Minibinder design against a YdhG-like domain-containing protein

The target is a YdhG-like domain-containing protein from Micrococcales.

Target sequence, possibly one domain of the protein: MTHGEQDVDEWLDLQTHDLIDGARAVRAAILRTVPDATESVKWQAPNFALDDDFATFSMRRPGTLQVILHTGAKPKPELPAIQVDDVGGRLKWASHNRAIVTFTSNQDVVESLPQFEKTVGAWVKSL

Starting binder sequence: SEEEVEAAFNAAVVNGSSGEIARIAAQLSDKSLRRKLDYLDEQRKAGKLSPDEKKVFNAVADVFESVQ

Folding the sequences together gives this model.
Amino acid sequence: MTHGEQDVDEWLDLQTHDLIDGARAVRAAILRTVPDATESVKWQAPNFALDDDFATFSMRRPGTLQVILHTGAKPKPELPAIQVDDVGGRLKWASHNRAIVTFTSNQDVVESLPQFEKTVGAWVKSL
Amino acid sequence: SEEEVEAAFNAAVVNGSSGEIARIAAQLSDKSLRRKLDYLDEQRKAGKLSPDEKKVFNAVADVFESVQ
């Protein structure tokens, strides 16, 4: 659990990022796909959790929105075996348990959203 | 070893450049990267994040957000 939760909606309203509309759409897609998820602002970005964190945005670079899919930091006896179908080749794997989806425009988000929802669903199901 | 990487990271935070911090951070486990980000974000929320610690946050976040 994070300390000090900030309202993600309010945080997004303060941003001047090129992909802010895309970020709102991706947030909505995560919440639709994972309705039990909790959200918070963490590391200066929207963050999503079930038992542990599993998705965190990065908006630190203008012109890109990244979603880091990961397995959190809580101690675990065994790390989850992530099983996702990387149709379209959007996932870039940084490790067994950390993959990055990058969007380069709001249109890119809109076009990719159905596949992104499938990816998030499979990610969470693997947790 | 993981302990050796952690010790090198801690030394780099005290003595090293942003590039050295990032290079060593790239060798940290996902769990360690996450915990360091959590710690630094809590310091920021408490108003305790120094300019040097902002540099550390950016270096660790860059590693967490990128492929190797």

The structures and binding effects described here may be plausible, but all are computed predictions, not measurements.

Round 1. The starting design is the first reference. How do the binder mutations R34K and V67A affect it? Result: The variant is expected to be a weaker binder. In the reference, R34 on binder helix 3 forms a salt bridge with target D53 and lies against target W43, H70, G72 and A73. V67, in the binder's tail, touches target K92 and W93. Lysine keeps the charge but lacks arginine's flat end group, and alanine offers less surface than valine. Either could matter, but the variant cannot be placed reliably on the target.

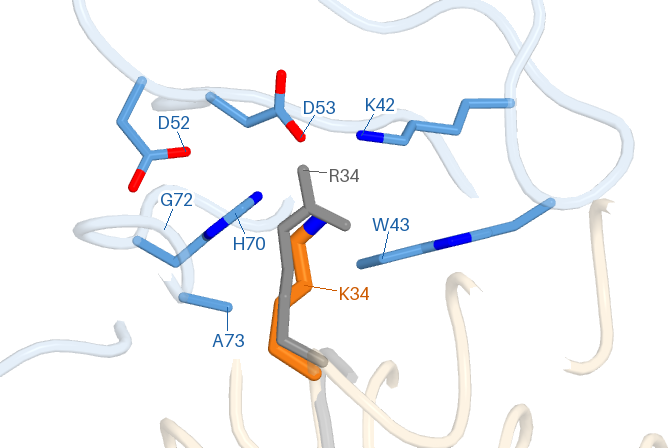
R34K overlaid on the reference pose, with the old side chain in gray, the new one in orange, and target residues including W43, D53 and H70 in blue. Each close-up shows one of several predicted models, with close polar atoms joined by dashes; the text counts only contacts that most of the models share.

Round 2. What follows from L37M together with F64T? Result: A weaker binder is expected. Binder L37 rests on target W43, while F64, on binder helix 4, contacts target W43, I68, H70 and R98. The variant's binding position is uncertain. A small, polar threonine probably cannot replace the phenyl ring, although its effect cannot be separated from that of the more flexible methionine.

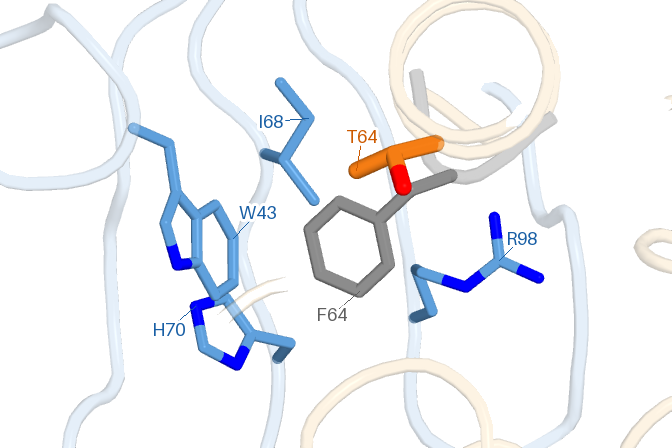
F64T overlaid on the reference pose, beside target W43, I68, H70 and R98.

Round 3. What does E65D do on its own? Result: This design is expected to be a weaker binder. Binder E65 forms a salt bridge with target R60, hydrogen-bonds to target S58 and touches target I68, while its backbone bonds to target Q66. Aspartate carries the same charge on a side chain one carbon shorter. Reach may therefore matter, though there is no dependable model of the new contacts.

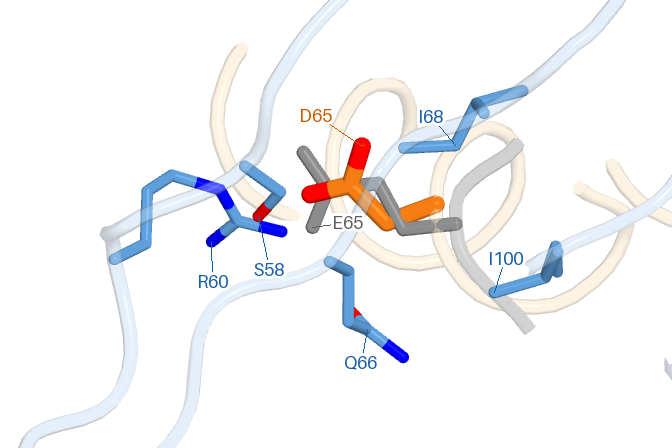
E65D overlaid on the reference pose, near target S58, R60, Q66 and I68.

Round 4. How does the binder fare with D38W and D41I in helix 3? Result: It is expected to be a weaker binder. Binder D38 pairs with target K42 and hydrogen-bonds to target W43, and binder D41 bonds to that tryptophan's backbone. Neither replacement offers a negative charge or a side-chain oxygen. That is a plausible cost, but how the variant would sit on the target is unresolved.

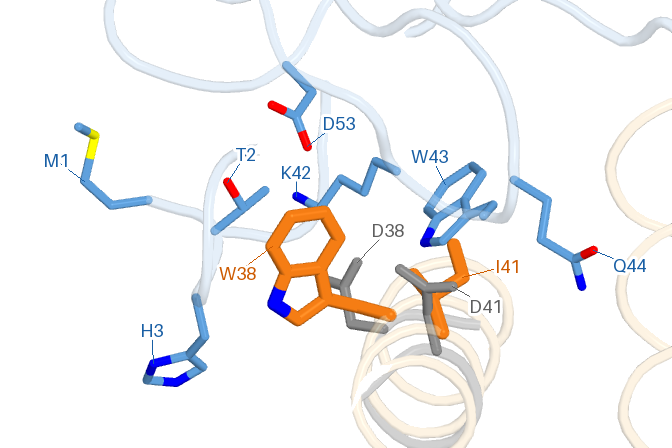
D38W and D41I overlaid on the reference pose, with target residues including K42, W43 and Q44.

Round 5. What is the effect of N58D and A61L in helix 4? Result: The variant is expected to be a stronger binder and becomes the reference. Both original residues only graze target R60. Binder L61 now rests against target W43 and R60, while binder D58 makes no lasting contact, and the backbone bond from binder E65 to target Q66 is lost. Leucine plausibly fills space that alanine leaves open, but the gain belongs to the pair.

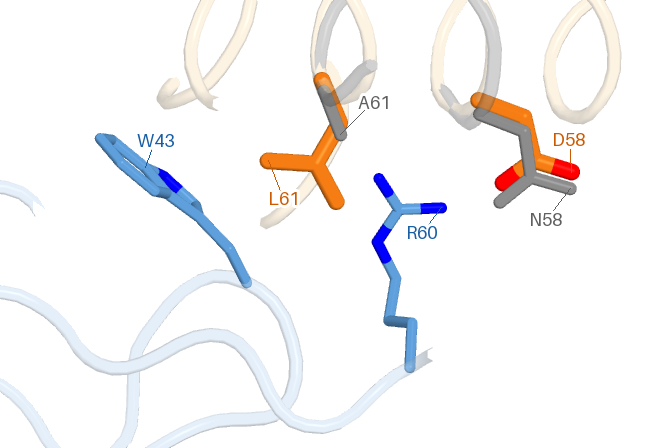
A61L and N58D, shown with target W43 and R60.

Round 6. How do K31A and R44D change the picture? Result: A stronger binder is expected, and both mutations are carried forward. Binder position 31 has no stable target contact in either design, and position 44 gives up its contact with target Q44. Elsewhere, binder D38 gains a salt bridge to target K42, binder D41 touches the same lysine, and binder R34 bonds to the backbone of target G72. A less positive helix may suit the region around target K42, but the mutated residues' own contacts do not explain the gain.

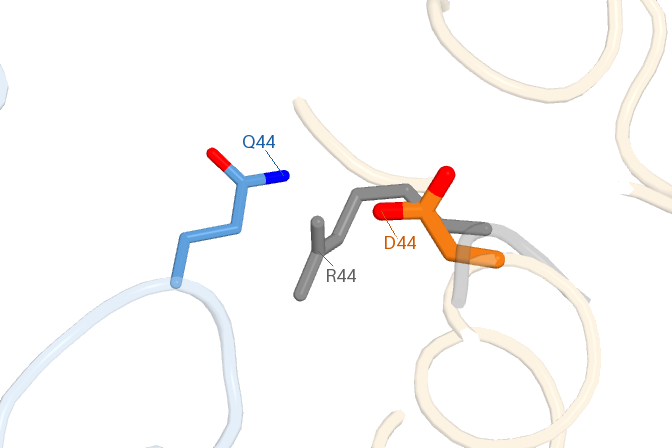
R44D, shown with target Q44.

Round 7. What happens with L37I and D62E? Result: The pair is expected to make a weaker binder. Binder I37 still touches target W43, while the longer acid at binder position 62 switches its salt bridge from target R60 to R61. Binder D38 and D41 also lose the contacts with target K42 gained in round 6. Even conservative mutations seem able to disturb neighboring interactions.

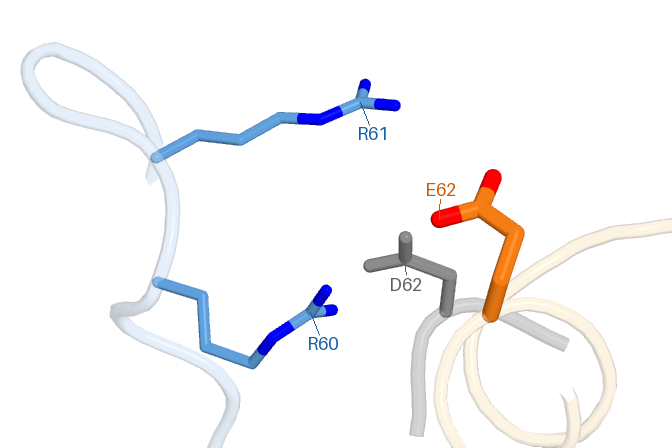
D62E, shown with target R60 and R61.

Round 8. How does a design with D30E and K45E compare with the reference? Result: It is expected to be the weaker binder of the two. Binder E30 keeps the salt bridge to target R98 but loses the hydrogen bond to target S95. Binder K45 bonds to the backbone of target V41, whereas E45 hardly reaches that residue. Glutamate cannot donate a hydrogen bond as lysine does, and either loss may contribute.

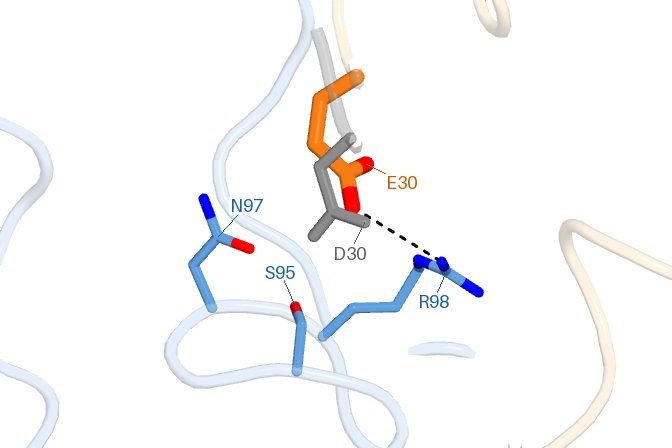
D30E, shown with target S95, N97 and R98.

Round 9. What comes of combining D41T with F64N? Result: A much weaker binder is expected. In the reference, binder D41 lies against target K42 and W43 and bonds to the W43 backbone, while binder F64 sits among target W43, I68, H70 and R98. No trustworthy placement emerges for the variant. As in round 2, trading the ring for a small polar group is a likely cost, here alongside the loss of an acid.

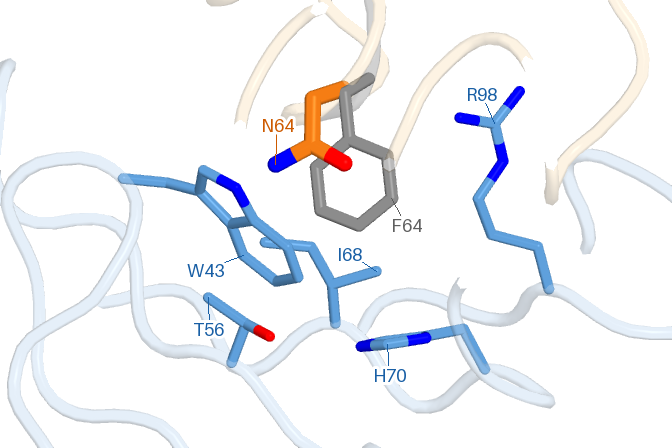
F64N, shown with target W43, T56, I68, H70 and R98.

Round 10. What do D30S and K45I do together? Result: The design is expected to be a weaker binder. Binder S30 hydrogen-bonds to target N97, in place of aspartate's links to target S95 and R98. Binder I45 loses the bond to the target V41 backbone and only brushes target H3. The new hydrogen bond, plus a contact between binder F64 and target T56, apparently fails to compensate.

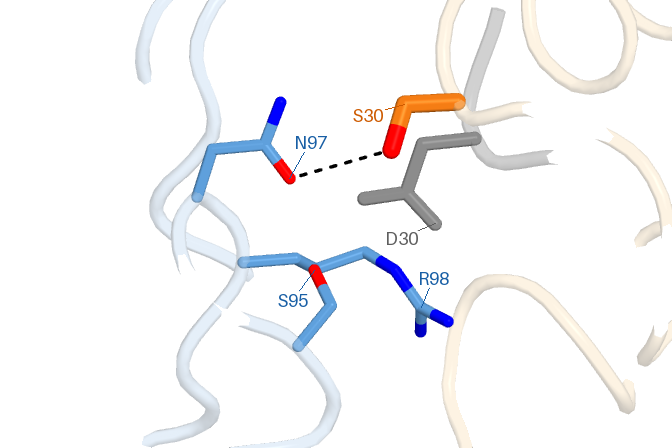
D30S, shown with target S95, N97 and R98.

Round 11. How does the binder respond to L33F and V63I? Result: With these mutations, it is expected to be a weaker binder. Binder L33 just reaches target R98, and F33 finds no consistent partner. Binder position 63 loses its backbone hydrogen bond to target R98, and binder D30 loses its links to target S95 and R98. The bulkier side chains may unsettle this region, outweighing new contacts with target Q44, T56 and R61.

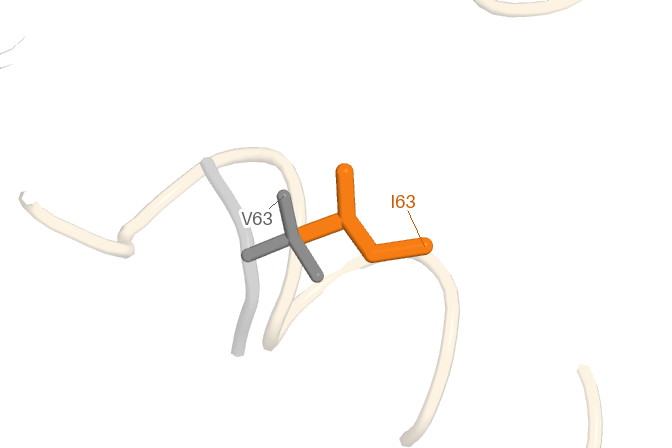
V63I, with no target residue near enough to be drawn.

Round 12. What does R34I do on its own? Result: The variant is expected to be a much stronger binder and becomes the reference. Binder I34 gives up arginine's hydrogen bond to the target G72 backbone, keeps the contacts with target W43, G72 and A73, and adds target H70. Binder D30, A31 and F57 also settle against target R98, A73 and W43, respectively. A compact hydrophobic side chain probably suits this partly aromatic patch better than a long, positive one, particularly with target K42 nearby.

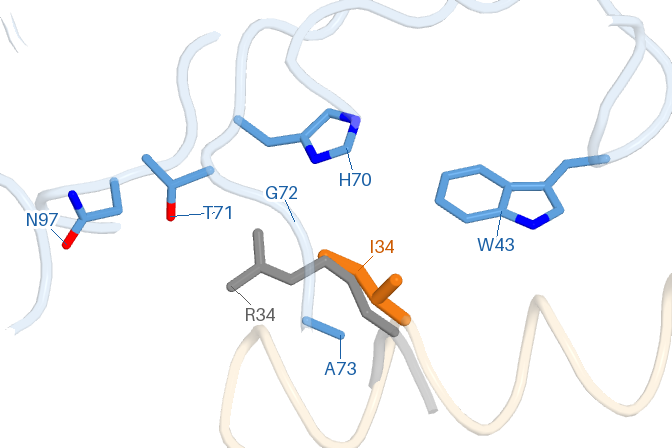
R34I, shown with target residues including W43, H70, G72 and A73.

Round 13. What is the outcome of L37E with D41F? Result: This combination is expected to be a much weaker binder. Both new residues still touch target W43, but binder F41 cannot make aspartate's bond to its backbone. Binder F57 and F64 lose contact with target W43, and binder K45 loses its bond to target V41. Placing a charge against the tryptophan while removing its backbone's polar partner probably mismatches both sites.

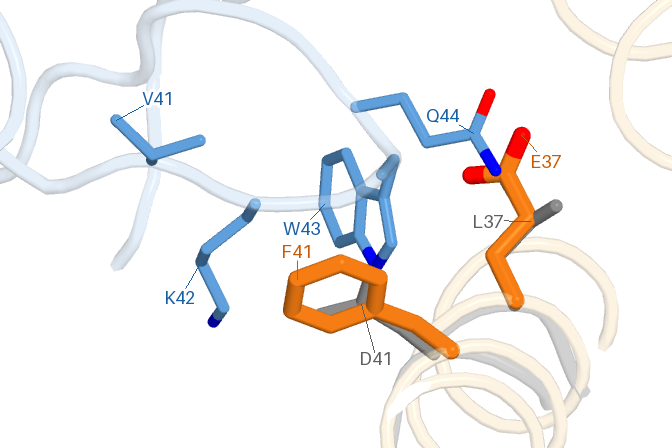
D41F and L37E, shown with target V41, K42, W43 and Q44.

Round 14. What if F64Y accompanies E65D? Result: The expectation is a weaker binder. Binder Y64 keeps phenylalanine's contacts and adds a hydrogen bond to target H70. Binder D65 keeps glutamate's partners, including target S58, R60 and R61, while the backbone bond from binder V63 to target R98 disappears. These contacts explain little. Round 3 makes E65D a suspect, but tyrosine is not tested alone.

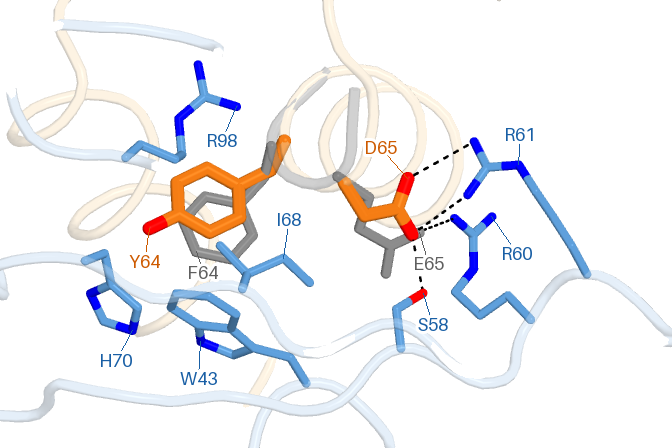
E65D and F64Y, shown with target residues including S58, R60, R61 and H70.

Round 15. Where do D30W and D58Y leave the design? Result: It is expected to be a much weaker binder. Binder W30 lies against target H70 and R98 and bonds to the target G72 backbone, but aspartate's salt bridge to R98 and hydrogen bond to target S95 are gone. Binder Y58 rests on target Q44, which D58 only skims. Binder A31 and I34 lose contact with target A73 and G72, respectively, so crowding may add to the cost of removing negative charge.

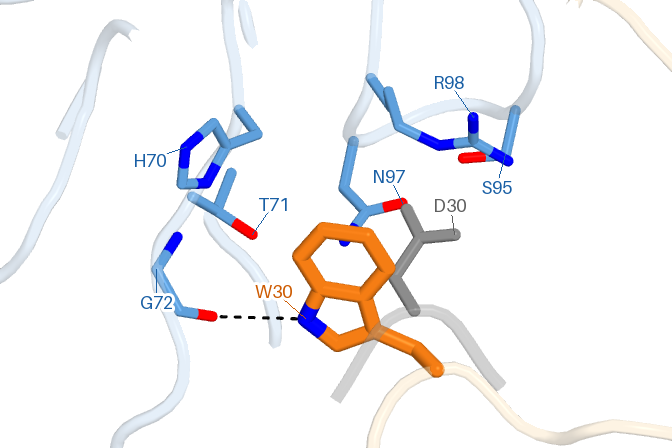
D30W, shown with target residues including H70, G72, S95 and R98.

Round 16. What results from I34W and D41E? Result: A much weaker binder is expected. Both new residues keep their predecessors' target partners. However, binder D38 loses its hydrogen bond to target W43, and binder D30 and A31 no longer fit closely against target R98 and A73. Despite new contacts with target Q44 and T56, the larger side chains may keep helix 3 from seating as well.

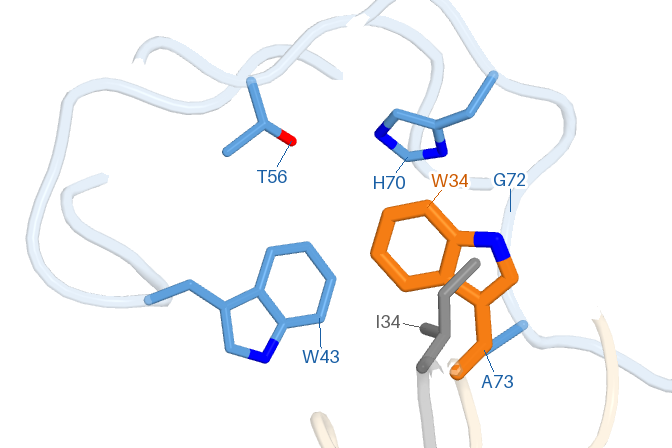
I34W, shown with target W43, T56, H70, G72 and A73.

The best design is the reference from round 12, which carries K31A, R34I, R44D, N58D and A61L. It is expected to be a much stronger binder than the starting design, and its interface is modelled with confidence.

Final binder sequence: SEEEVEAAFNAAVVNGSSGEIARIAAQLSDASLIRKLDYLDEQDKAGKLSPDEKKVFDAVLDVFESVQ

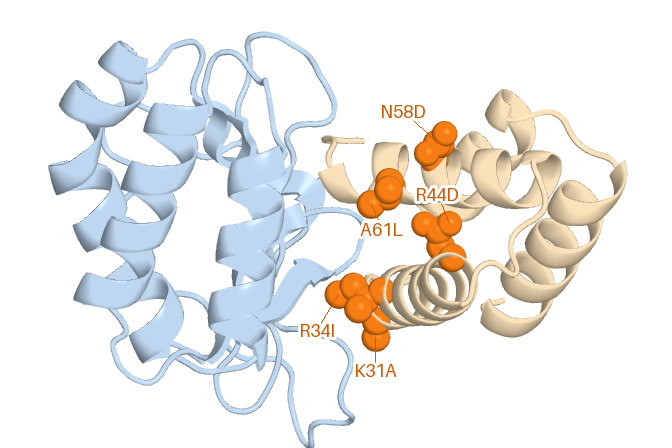
The final complex, with the target in pale blue, the binder in pale orange, and side chains that differ from the start as orange spheres.

The predictions favor a binder that surrounds target W43 with hydrophobic side chains. Binder I34, L37, F57 and F64 do this, with I34 and F64 also reaching target H70, and L61 lying nearby against target R60. The clearest evidence supports a compact, branched side chain at binder position 34, since R34I is tested alone. Most other preferences are inferred from paired mutations.

Around this core, the predictions favor acids facing the target's basic residues: binder D30 at target R98, binder D38 and D41 at target K42 and the adjacent W43, and binder D62 and E65 at target R60. Length appears to matter along with charge, most clearly for glutamate at binder position 65. Binder K45 supplies a hydrogen-bond donor for the target V41 backbone, whereas binder positions 31 and 44 need no positive charge.

The predictions disfavor designs with a small polar residue at binder position 64, a charge at 37, tryptophan at 30 or 34, or hydrophobic replacements for the aspartates at 38 and 41. They favor keeping the core and its polar border intact, since several variants gain new contacts and are still expected to be weaker binders.